Our target is an ADF-H domain-containing protein from Schistosomatidae, possibly one domain of it: MSELRVAEISEDTADNLKKFKFRKSQNTVALILKIDKEALKIEPEQILEDITLNNLKDSLPYHQPRYILLSYRYEKEDGRVAFPYCLLFSTPMGSATNLKMMYTTSLTNLMHKSGVTKVFELRDLEELSDEWLQENLDRTT

Our starting binder is a nanobody: QVQLVESGGGLVQAGGSLRLSCAASGSIEGAIEAGWYRQAPGKQRELVAAIFSDGSIAYADSVKGRFTLSRDNAKNTVYLQMNSLKPEDTAVYYCNVILSRMYWGQGTQVTVSS

The site spans the target's helical stretch from T97 to H112, strand residues including K118 to E121, and both ends of its chain. The nanobody meets it with all three CDRs and some framework. Numbering runs sequentially along each chain, without an antibody scheme. Nothing here is measured: structures and binding effects alike are computational predictions. Each round makes substitutions in the nanobody and is compared with the incumbent, the best design so far.

We begin with S53->T/S56->I/I98->V, and the target is predicted to be engaged far worse than by the starting design. In CDR2, T53 keeps serine's hydrogen bond to the target's E121, and I56 settles against the target's M101. In CDR3, however, the shorter V98 gives up isoleucine's contact with the target's L107. That loss may matter, but the nanobody's I32 picks up L107, and we cannot single out a culprit. The starting design stays.

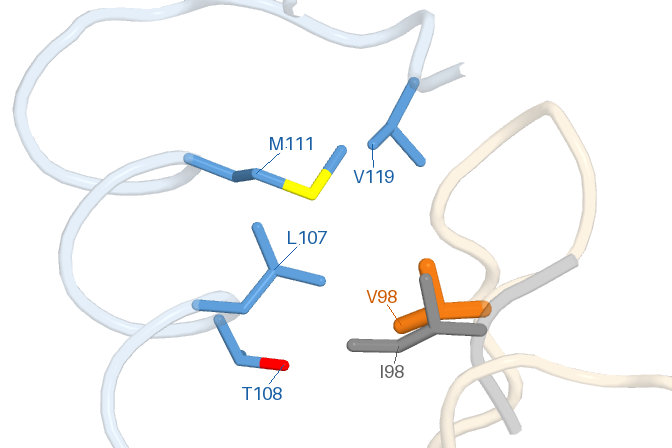
I98->V near the target's L107, T108, M111 and V119, with the old side chain gray, the new one orange and target residues blue. Throughout, dashed lines are the polar contacts of just the one model drawn; the text follows the consensus of the predictions, so the two can differ.

Round two, Y59->M/S100->Y/M102->W, likely gives a much looser binder. Position 59 only grazes the target's L4 either way. In CDR3, Y100 keeps the backbone hydrogen bond to the target's V119 and trades contact with T140 for R139, while W102 adds the target's H112 to methionine's partners, T108 and M111. These contacts don't explain the drop, though two bulky rings may be hard to accommodate. We keep none of it.

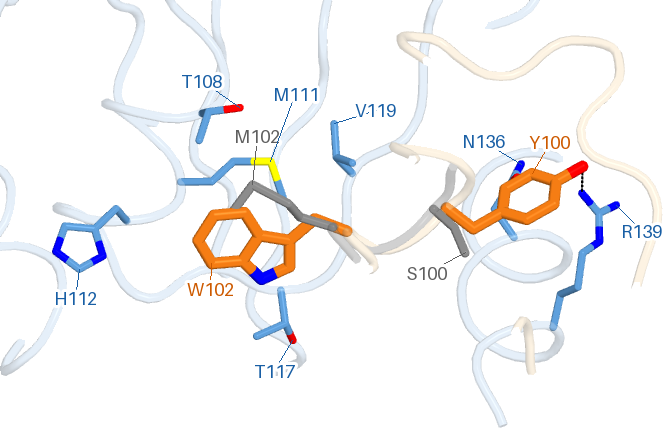
S100->Y and M102->W with target residues including T108, M111, H112, V119 and R139.

With M102->E alone, the modelled complex seems more tightly bound. Methionine lay against the target's T108 and M111, whereas glutamate hydrogen-bonds to T108 and H112. A carboxylate can accept hydrogen bonds from both threonine and histidine, so this patch of helix appears to suit a polar partner. This becomes the incumbent.

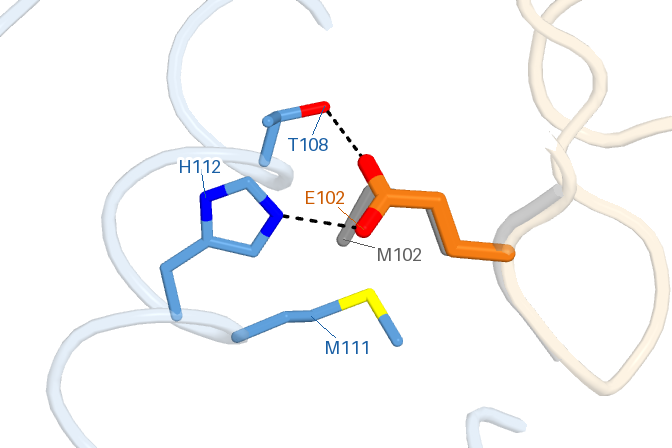
M102->E beside the target's T108, M111 and H112.

Next comes S53->D, and predicted binding falls sharply. Serine was hydrogen-bonded to the target's E121. The variant cannot be placed reliably on the target, so its contacts are unknown, but a negative charge facing glutamate is a plausible cause. S53 stays.

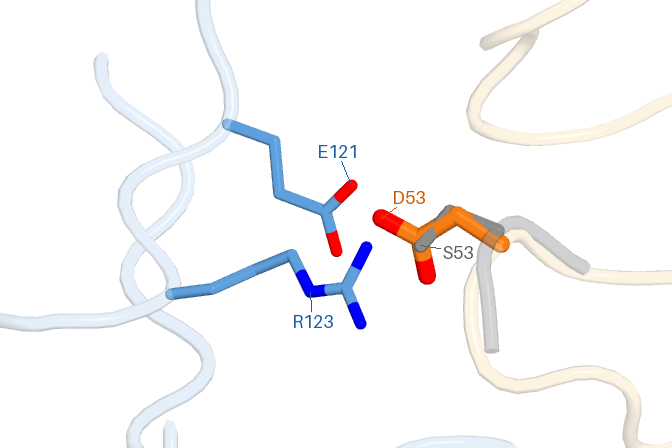
S53->D, laid onto the earlier design's pose, near the target's E121 and R123.

For S56->T, computed affinity is maintained. This CDR2 side chain exchanges a faint touch on the target's M101 for an equally faint one on T97. An extra methyl group apparently offers little, and the incumbent stands.

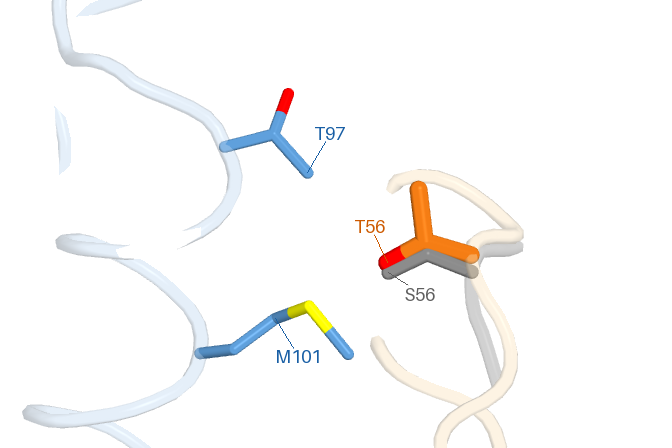
S56->T near the target's T97 and M101.

With E33->L in place, the target is predicted to be engaged better than by the incumbent. This CDR1 glutamate only skimmed the target's T104, T105 and T108. Leucine rests against T104 and T105, and the nanobody's E102 also draws closer to T108. Threonines offer methyl groups as well as hydroxyls, so a nonpolar side chain probably fits here better than a charge with no firm partner. We carry L33 forward with E102.

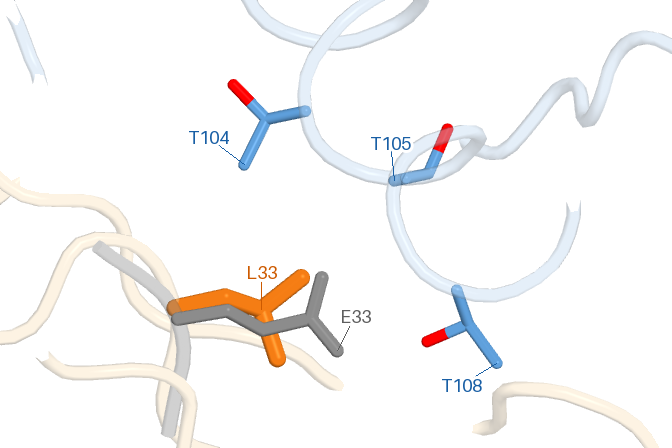
E33->L beside the target's T104, T105 and T108.

Round seven, L33->S/S53->Q/A58->K, is likely on par with the incumbent. S33 loses most of leucine's contact, and Q53 leaves the target's E121 to lie against R123. Meanwhile K58, in CDR2, extends beyond alanine's contact with the target's L4 to E3 and M101, and the nanobody's K64 forms a salt bridge with E3. Gains may be offsetting losses. The incumbent stays.

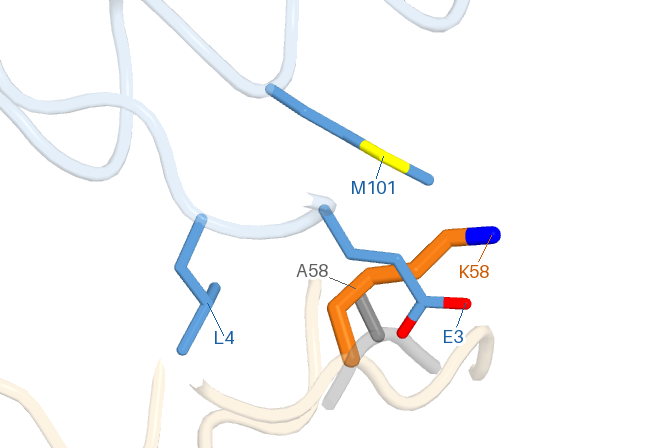
A58->K near the target's E3, L4 and M101.

With G55->D, the modelled complex seems just as tightly bound. Neither residue makes lasting contact from this CDR2 position, so the new charge presumably has nothing to act on. We leave it behind.

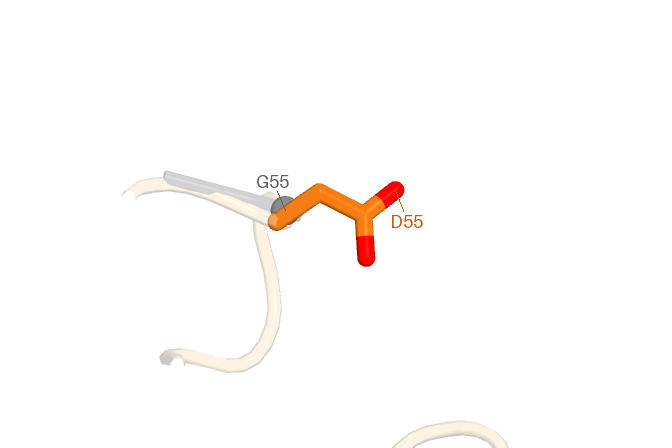
G55->D, with no target residue close enough to draw.

Now take S56->D/A58->R/Y59->R: predicted binding stays put. D56 meets the target's M101 more closely than serine did, R58 reaches E3, L4 and M101, and the backbone of R59 hydrogen-bonds to E3. Positive charge ought to suit that glutamate, yet the added contacts bring no net benefit, and the incumbent remains.

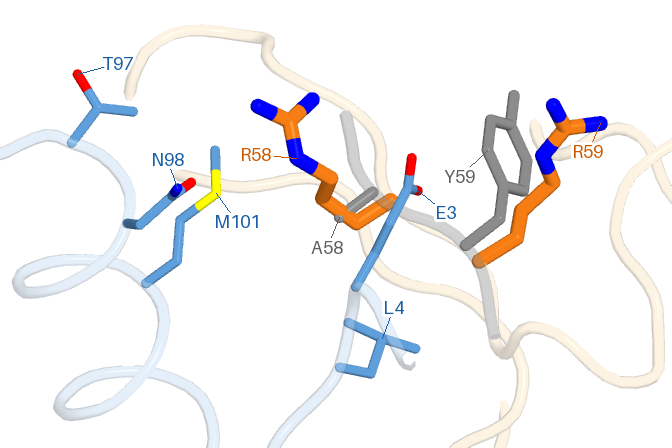
A58->R and Y59->R near the target's E3, L4, T97, N98 and M101.

For D54->G/I98->R/S100->T, computed affinity worsens greatly. The nanobody's D54, which began with a salt bridge to the target's K100, has no stable partner in the incumbent, and neither does glycine. T100 preserves serine's contacts with the target's V119 and F120. R98 keeps L107, reaches V119 and hydrogen-bonds to T108 and the T104 backbone, but the nanobody's L33 loses T105 and its R101 loses a hydrogen bond to T140. A long, charged side chain in hydrophobic surroundings may unsettle the interface, although it is not tested alone. All three are dropped.

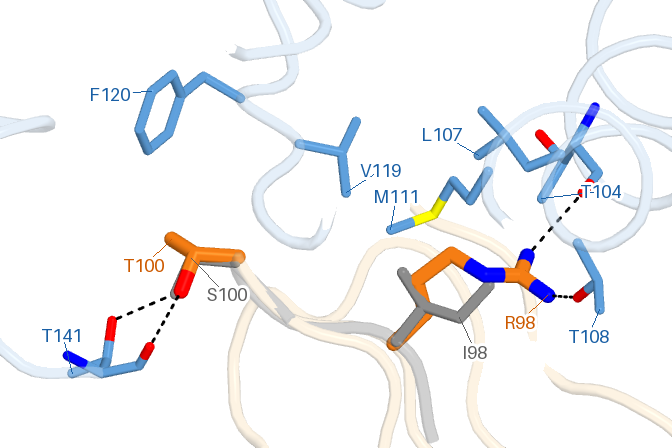
S100->T and I98->R with target residues including T104, L107, T108, V119 and F120.

With Y59->N, the target is predicted to be engaged as well as by the incumbent. Tyrosine grazed the target's L4, and asparagine brushes M1 through L4 just as lightly. The ring seems to contribute little, and the incumbent is unchanged.

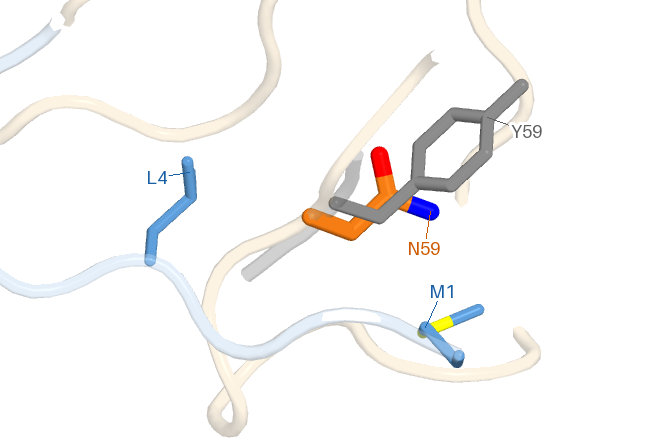
Y59->N near the target's M1 and L4.

Round twelve, A58->Y, likely binds on a level with the incumbent. Tyrosine retains the target's L4, adds M101, and hydrogen-bonds to E3 and the L4 backbone, while the nanobody's D54 regains its salt bridge. But the nanobody's L33 and L47 both lose the target's T105, and L47 loses L4 too. The ring seems to trade one set of contacts for another, so alanine stays.

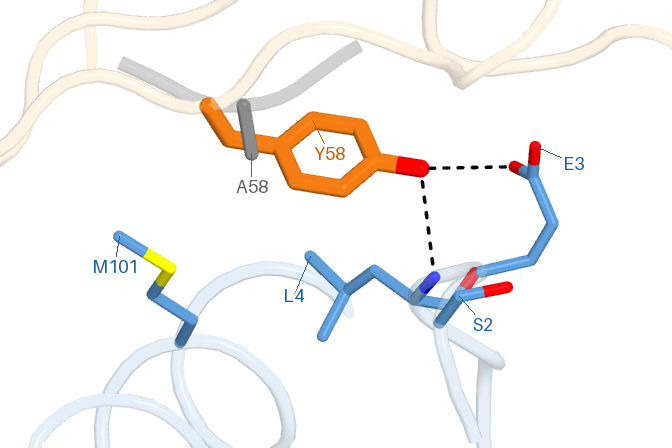
A58->Y beside the target's S2, E3, L4 and M101.

With F52->L/S56->E/A58->G, all in CDR2, the modelled complex seems more tightly bound. L52 holds the target's M101 and T104 but releases T105. E56 reaches farther than serine, lying along T97 and M101 and hydrogen-bonding to S2. G58 retains only light contacts, and D54 pairs with the target's K100 again. Smaller residues at 52 and 58 may let the loop settle while glutamate extends its reach, but the credit belongs to the set. All three enter the incumbent.

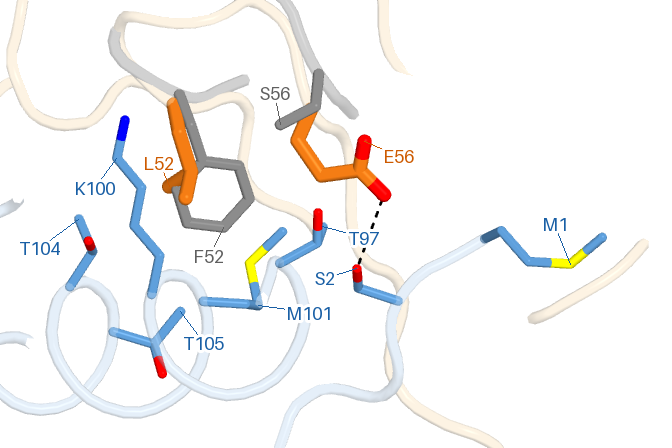
F52->L and S56->E near the target's M1, S2, T97, K100, M101, T104 and T105.

Under Y59->T, predicted binding holds steady. Threonine sits against the target's M1, where tyrosine skimmed S2 and L4. Contact with the very tip of the chain appears to be worth little, and we keep tyrosine.

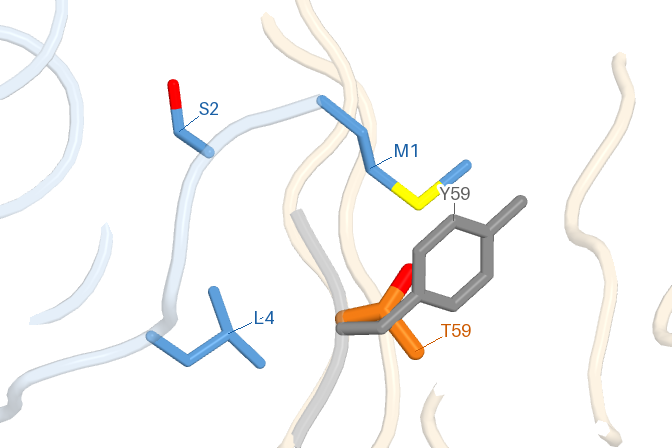
Y59->T near the target's M1, S2 and L4.

For I57->M/Y59->I/L99->K, computed affinity is again maintained. M57 and I59 replace glancing contacts by resting on the target's M1 and forming backbone hydrogen bonds with S2. In CDR3, K99 loses leucine's faint touch on the target's V119. A chain end is often mobile, which could limit the value of holding it. The incumbent stands.

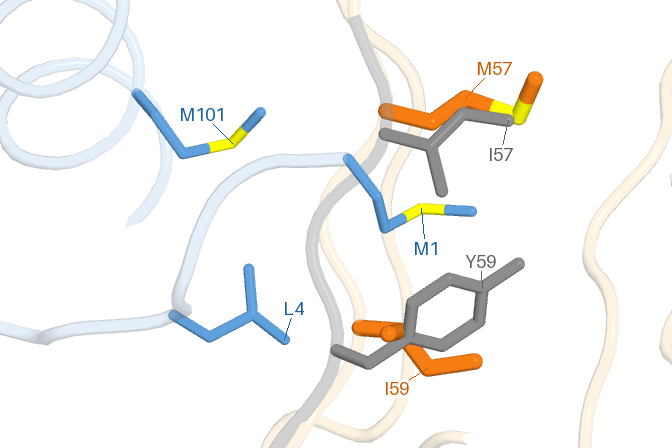
Y59->I and I57->M near the target's M1, L4 and M101.

The best design overall therefore carries E33->L/F52->L/S56->E/A58->G/M102->E. It is predicted to bind far better than the start, with a confidently modelled interface: QVQLVESGGGLVQAGGSLRLSCAASGSIEGAILAGWYRQAPGKQRELVAAILSDGEIGYADSVKGRFTLSRDNAKNTVYLQMNSLKPEDTAVYYCNVILSREYWGQGTQVTVSS

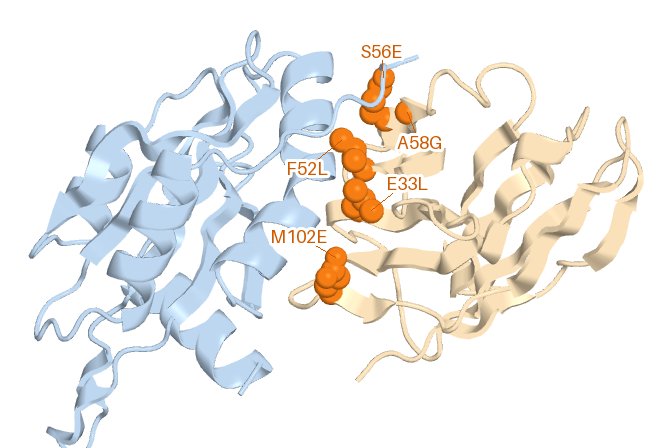
The final complex, target pale blue and nanobody pale orange, with side chains that differ from the start as orange spheres.

So what does this target want? Along its helix, the predictions favor nonpolar side chains on the nanobody: L33 against T104 and T105, L47 against T105 and L4, and I98 against L107. At the helix's far end, they favor glutamate at 102, hydrogen-bonding to T108 and H112. In CDR2, they favor L52, E56 and G58 together around the target's M101, with D54 facing K100. On the strand side, the best design retains hydrophobic I32 against F89 and V119, the S53 hydroxyl at E121, and small S100 pairing its backbone with V119.

The predictions argue most directly against aspartate at 53. They also caution against replacing I98 or putting large rings at 100 and 102, though those changes appear only in combinations. Charge at 55, bulk at 58 and extra contacts from 57 and 59 to the target's N-terminus bring no predicted gain.